The binder covers a patch of a SnoaL-like domain-containing protein from Pseudomonadota. A glycine-containing helix runs through this surface, bordered by a histidine and a methionine from nearby strands, phenylalanines, and a loop bearing a proline and an aspartate.

Target sequence: MSDIEANKAVARRYMRAVEEGDVETIEALQHPDCQWWILGHGDMSRADFIASVKGGLLSAQKRTAEVIAITAEGDRVAVEVRGEMVFPDRVYRNDYHNLLIIRDGQIVSGKEYMDTRAVAEAFSAGESGQ

Starting design, a 63-residue minibinder: KFSEEEKKEILEYARKHGAQKLLDFLIKLGLNPKNVPKVKEILKKYPPPPGVIFIIMDIVYNQ

This is the structural model for those sequences.
Amino acid sequence: MSDIEANKAVARRYMRAVEEGDVETIEALQHPDCQWWILGHGDMSRADFIASVKGGLLSAQKRTAEVIAITAEGDRVAVEVRGEMVFPDRVYRNDYHNLLIIRDGQIVSGKEYMDTRAVAEAFSAGESGQ
Amino acid sequence: KFSEEEKKEILEYARKHGAQKLLDFLIKLGLNPKNVPKVKEILKKYPPPPGVIFIIMDIVYNQ
């Protein structure tokens, strides 16, 4: 398997783990020094990112993370994902673009882009109106 | 330690009132004192909202 195809496979495995709620695989695929940047939040540590994923999985009744396309050049892998989370009182949907840097079979950094308005509408409805 | 109904109430409270008000609500419901500094740190570290609620929900589910 070429290095580019191997990197794409890591990204696919990661997104499948997210959809399945496989926290052990999500953690194992991230290098110990992995760092994240999330549009709307800024920099997020590996520990806090994993905590966020875990909290979301535990709070949602159902989650999907459909990979639409993967594009890679060298160690840079761009993943187009359509996501959904079902909660008791609402459904959250978004379209994501994640840029992953993958080395030696592990994610060493990630950037997550999405529709921040969709996030705010789902999770901020009662805030700041005061 | 939190019941399933309390976990649902915490999530609904955060969505309605904002994560910044969540600490006092969690303390009222029985947040373990060891986790109070953790919740304060998370609320201070990241812009509210919305992703910060899920970091806090991880604490809630593991208490």

All structures and binding effects described here are computed predictions, and none comes from experiment. Each variant is made from the best design so far, called the reference, and compared with it.

## Variant 1: Y61R

Binder Y61, in helix 4, rests on target L58 and S59 and hydrogen-bonds to the L58 backbone. With arginine here, the variant is predicted to bind more weakly. It has no reliable pose, but a flexible, charged side chain probably replaces the ring's packing poorly.

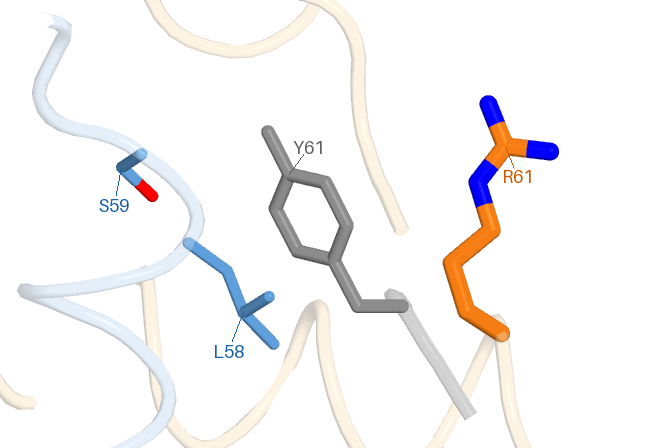
Y61R is overlaid on the reference pose near target L58 and S59, with the old side chain gray, the new one orange and target residues blue. Only one of the repeated predictions is pictured each time, with dashes for its possible hydrogen bonds; only those that persist from model to model count as bonds in the text.

## Variant 2: D58P

Proline replaces binder D58, a helix 4 residue that touches target A51 and forms a salt bridge with target K54. The mutation is expected to hurt. The new contacts are uncertain, though proline, which lacks a backbone amide hydrogen, may disturb the helix.

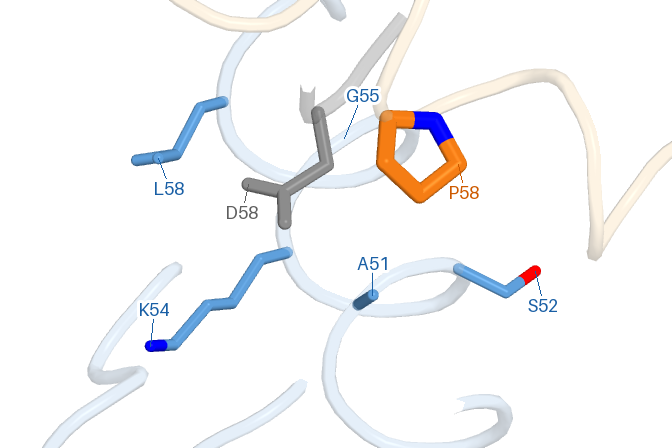
D58P is shown with target A51, K54 and G55.

## Variant 3: R15D

In helix 1, binder R15 pairs with target D89 while lying against the similarly charged target R90. Aspartate here gives a poorer predicted binder. The model cannot place it with confidence; one plausible cause is repulsion from target D89.

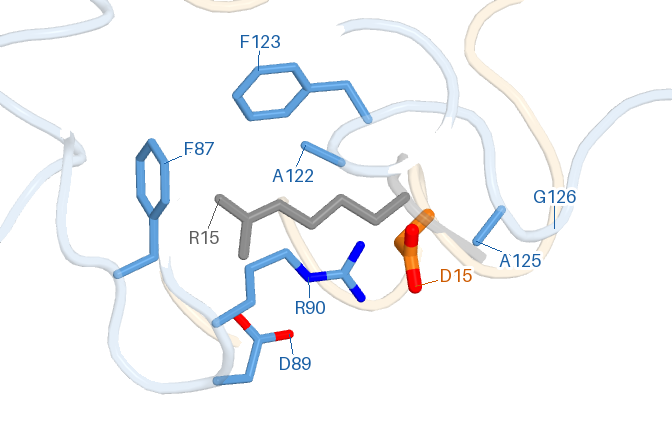
R15D is overlaid on the reference pose near target F87, D89 and R90.

## Variant 4: P49Y

Binder loop residue P49 only grazes target H41, S124 and E127. The tyrosine variant is predicted to bind more tightly and becomes the reference. Y49 packs against target H41, which binder P47 stops touching, and binder I55 gains contact with target M44. The larger ring probably covers the histidine better.

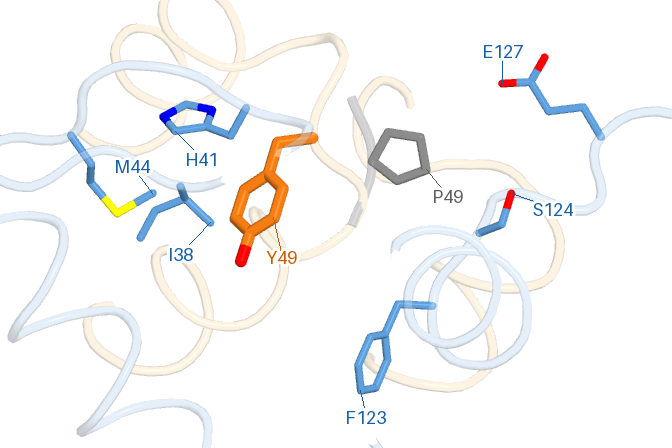
P49Y is shown with target H41, S124 and E127.

## Variant 5: Y46T

Binder Y46, in the same loop, lies against target H41, M44 and D48 and hydrogen-bonds to D48. With threonine, the design is less likely to bind, by the model. No dependable pose emerges, but threonine seems too short to span those residues.

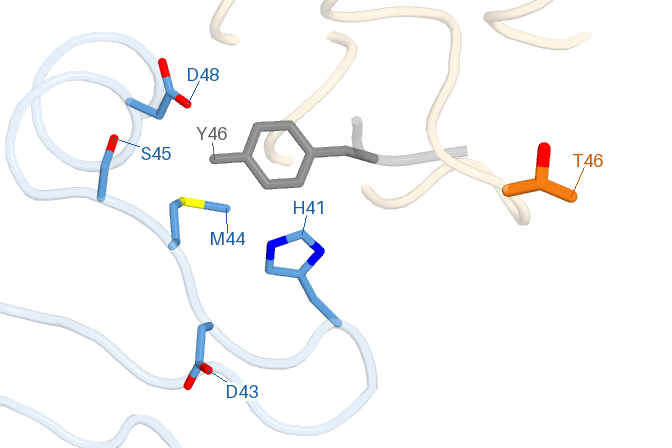
Y46T is overlaid on the reference pose near target H41, M44 and D48.

## Variant 6: I55E

Binder I55, in helix 4, sits against target M44 and S52. Glutamate is expected to hurt greatly. Its placement is unresolved, but it would probably bring a partly buried negative charge close to target D48.

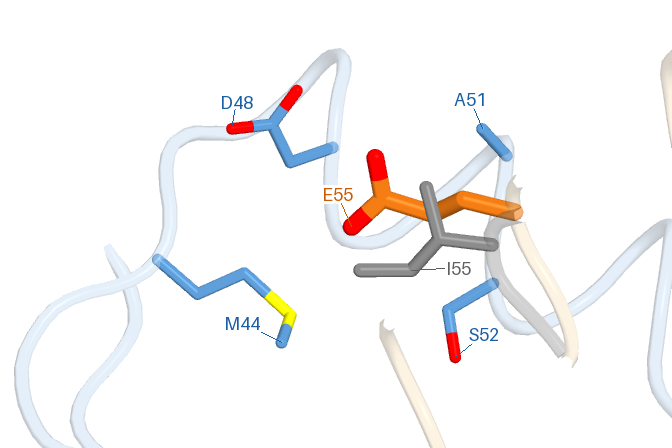
I55E is shown with target M44, D48 and S52.

## Variant 7: K38R

Binder K38, in helix 3, has no lasting contact with the target. Arginine is expected to help, and the mutation is carried forward. R38 forms a salt bridge with target D48, perhaps because its guanidinium group reaches farther than lysine's amine. Binder P47 also regains target H41, while binder I55 loses target M44.

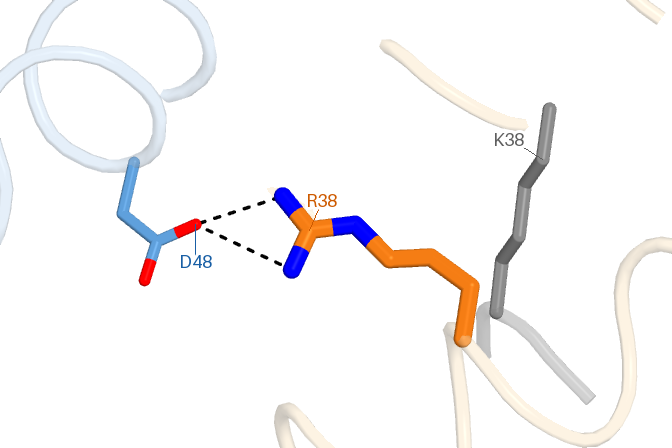
K38R is shown with target D48.

## Variant 8: I42V

Binder I42, also in helix 3, just brushes target D48. Valine leaves predicted binding about the same, and the reference keeps isoleucine. V42 makes no persistent target contact, suggesting that the removed carbon adds little to the interface.

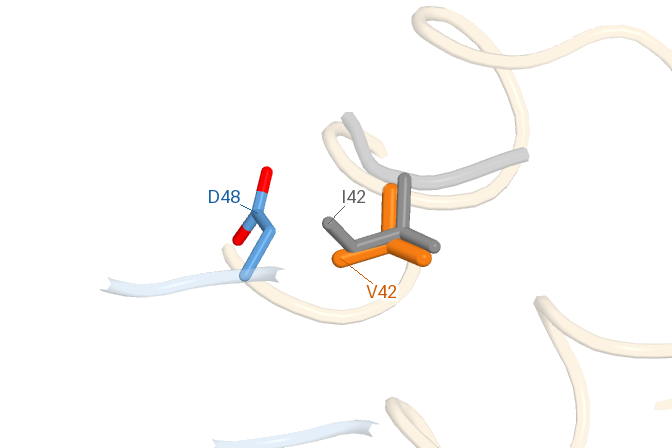
I42V is shown with target D48.

## Variant 9: A14R and F54K

Binder A14, in helix 1, scarcely reaches target F123, while binder F54, in helix 4, lies across target S52, G55, G56, S59, M85, F87 and F123. Changing them to arginine and lysine makes a far poorer predicted binder, with no trustworthy pose. Losing the ring that covers the glycines and meets the phenylalanines is the likelier cause, although neither mutation is tested alone.

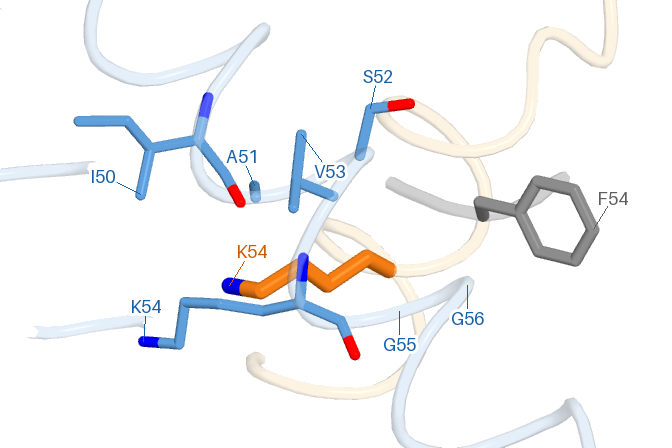
F54K is overlaid on the reference pose near target S52, G55 and G56.

## Variant 10: E12L and R15L

Leucines replace two helix 1 residues. Binder E12 sits near the like charge of target D89, and binder R15 forms a salt bridge with D89 and touches target F87, R90 and A125. The variant is predicted to bind far more tightly and becomes the reference.

L12 packs against target P88 and D89. L15 meets target F87, R90 and F123, and its backbone hydrogen-bonds to R90. Nonpolar packing and relief from like-charge repulsion appear to outweigh the lost salt bridge, though each leucine's share is unknown.

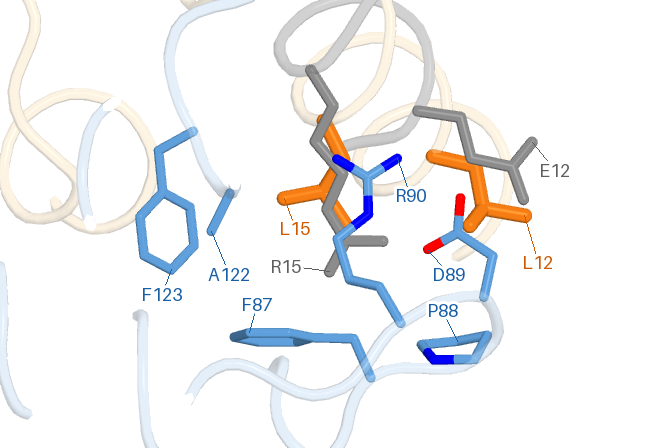
E12L and R15L are shown with target F87, P88, D89, R90 and F123.

## Variant 11: I55K

Binder I55 now touches target D48 and S52. With lysine, the design is much less likely to bind, by the model, and its pose is uncertain. Lysine could in principle pair with target D48, so this result and that of glutamate suggest a site that needs nonpolar packing.

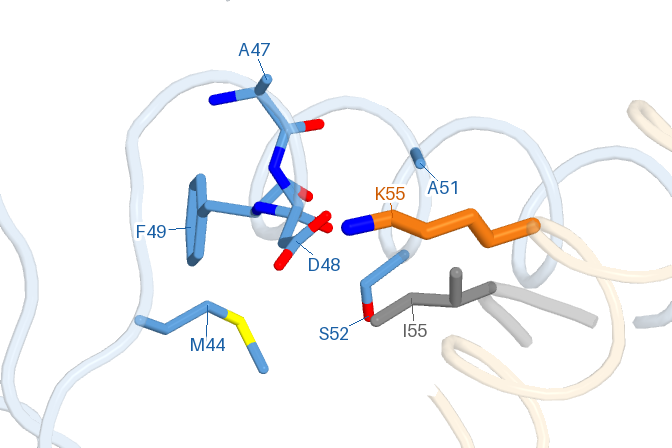
I55K is overlaid on the reference pose near target M44, D48 and S52.

## Variant 12: Y61V

Binder Y61 leans on target L58 and hydrogen-bonds to its backbone. The valine variant is predicted to bind much more weakly. V61 keeps no stable target contact, and binder L15 loses its packing against target R90. Valine probably lacks the reach, and the arginine result suggests that length alone is not enough.

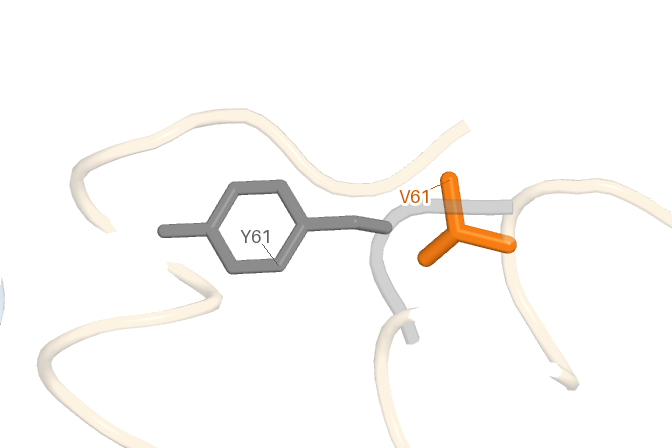
Y61V is shown with the reference overlaid on the new pose and no target residue close enough to draw.

## Variant 13: D58N

In the current reference, binder D58 rests against target A51 and K54 without a salt bridge. Asparagine is expected to make little difference and is not kept. It touches the same residues, while binder Y61 moves its hydrogen bond from target L58 to S59 and packs there too. Charge at binder position 58 seems to matter less than an intact helix.

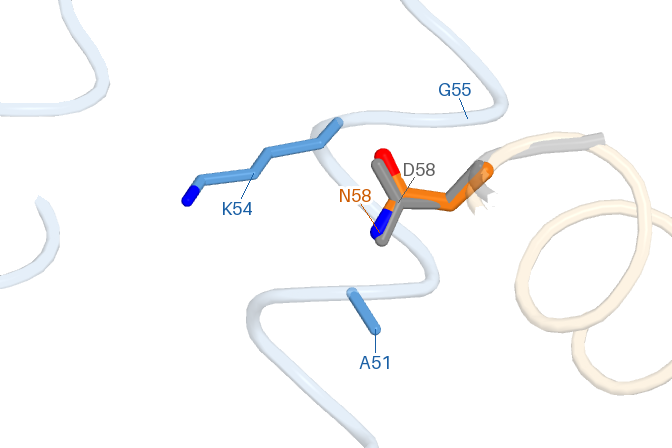
D58N is shown with target A51, K54 and G55.

## Variant 14: Y49V and F54Y

Binder Y49 contacts target H41, and binder F54 covers target S52, G55, G56, S59, F87 and F123. Swapping them for valine and tyrosine is expected to hurt greatly.

The pose shifts, putting V49 on target F123 and Y54 on target A51, K54 and G55. Binder L11, L12 and P50 gain contacts along the target helix, but binder K8, L12 and L15 lose their packing against target P88, D89 and R90, respectively. The added hydroxyl may fit poorly in the phenylalanine's site, though its effect cannot be separated from the loss of Y49.

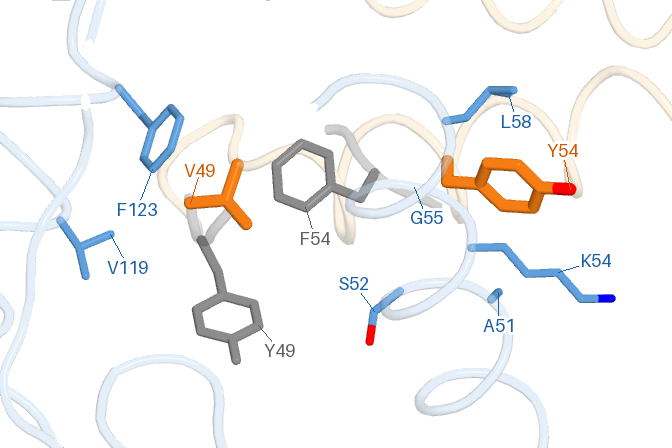
Y49V and F54Y are shown with target A51, K54, G55 and F123.

## Variant 15: I55P

Proline replaces binder I55, which lies against target D48 and S52. The result is a much poorer predicted binder that the model cannot reliably position. Proline probably both distorts helix 4 and gives up isoleucine's packing.

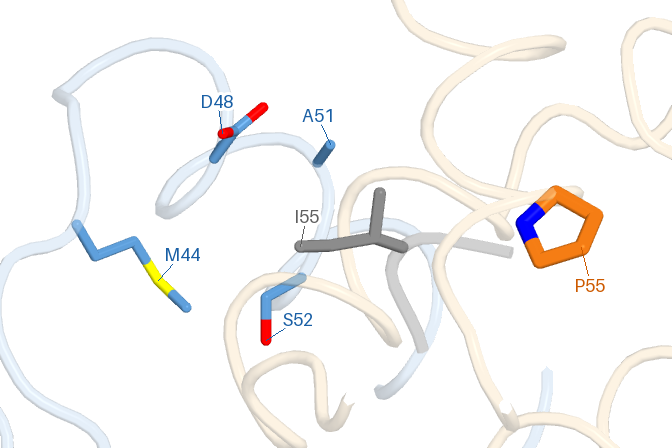
I55P is overlaid on the reference pose near target M44, D48 and S52.

## Variant 16: L12K and L15R

Binder L12 covers target P88 and D89, and binder L15 meets target F87, R90 and F123. With lysine and arginine in their places, the variant is predicted to bind far more weakly.

K12 hardly reaches target D89. R15 restores the salt bridge to D89 and hydrogen-bonds to the backbone of target A122 and A125, but again brings positive charge beside target R90. These polar contacts apparently do not make up for the leucines' packing against target F87 and P88.

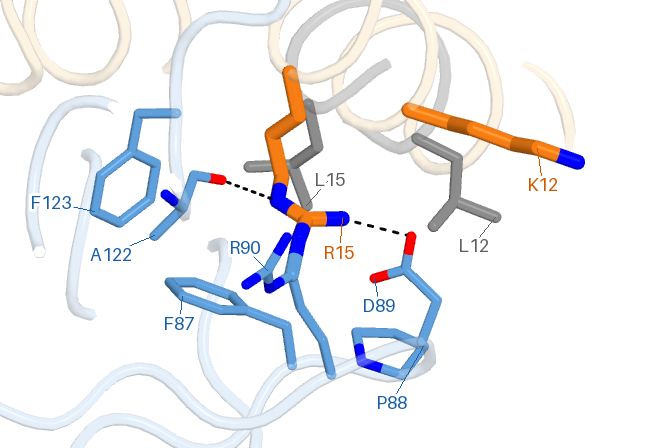
L12K and L15R are shown with target F87, P88, D89 and R90.

## Variant 17: G51R

Binder G51, early in helix 4, makes only glancing contact with target S52. Arginine gives a better predicted binder and is kept. R51 lies along target I38, M44, F49 and S52, hydrogen-bonds to S52 and forms a salt bridge with target E112. It likely fills space that glycine leaves empty while finding a partner for its charge.

Elsewhere, binder I55 regains target M44, and binder L15 loses its packing against target R90. Binder Y61 trades its hydrogen bond to target L58 for packing and a hydrogen bond with target S59.

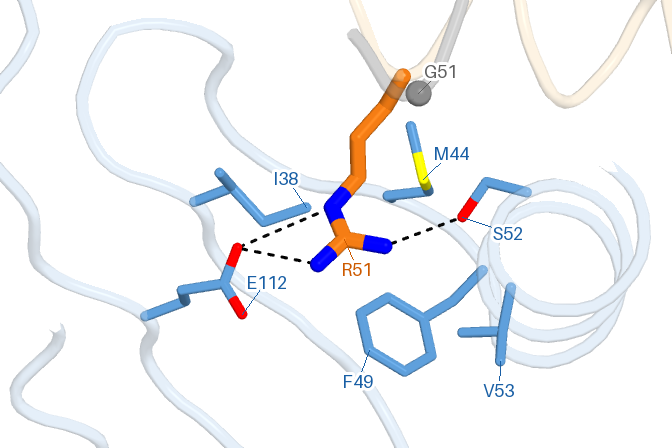
G51R is shown with target I38, M44, F49, S52 and E112.

## The final design and what the target wants

The best design carries E12L, R15L, K38R, P49Y and G51R. It is predicted to bind far more tightly than the start, and its interface is modelled with confidence.

Final sequence: KFSEEEKKEILLYALKHGAQKLLDFLIKLGLNPKNVPRVKEILKKYPPYPRVIFIIMDIVYNQ

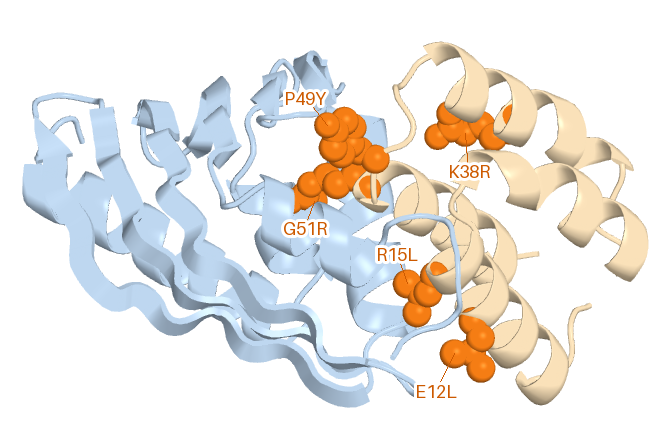
The final complex is shown with the target pale blue, the binder pale orange and the side chains that differ from the start as orange spheres.

The predictions favor an interface built around binder helix 4. F54 lies over target G55 and G56 beside F87 and F123, nonpolar I55 sits against target M44, D48 and S52, and aromatic Y61 reaches target L58 and S59. A long, positive side chain at binder position 51 extends to target E112. In helix 1, the predictions prefer leucines at 12 and 15, facing target F87, P88 and F123, over the charged pairs tried. The support for these leucines and for F54 comes from paired mutations.

In the binder loop, the model favors tyrosines at 46 and 49 around target H41, along with arginine at helix 3 position 38 to pair with target D48. It tolerates valine at binder position 42 and asparagine at 58. The binder changes it disfavors are either charge at 55, aspartate at 15, proline at 55 or 58, threonine at 46, valine or arginine at 61, and probably lysine or tyrosine at 54.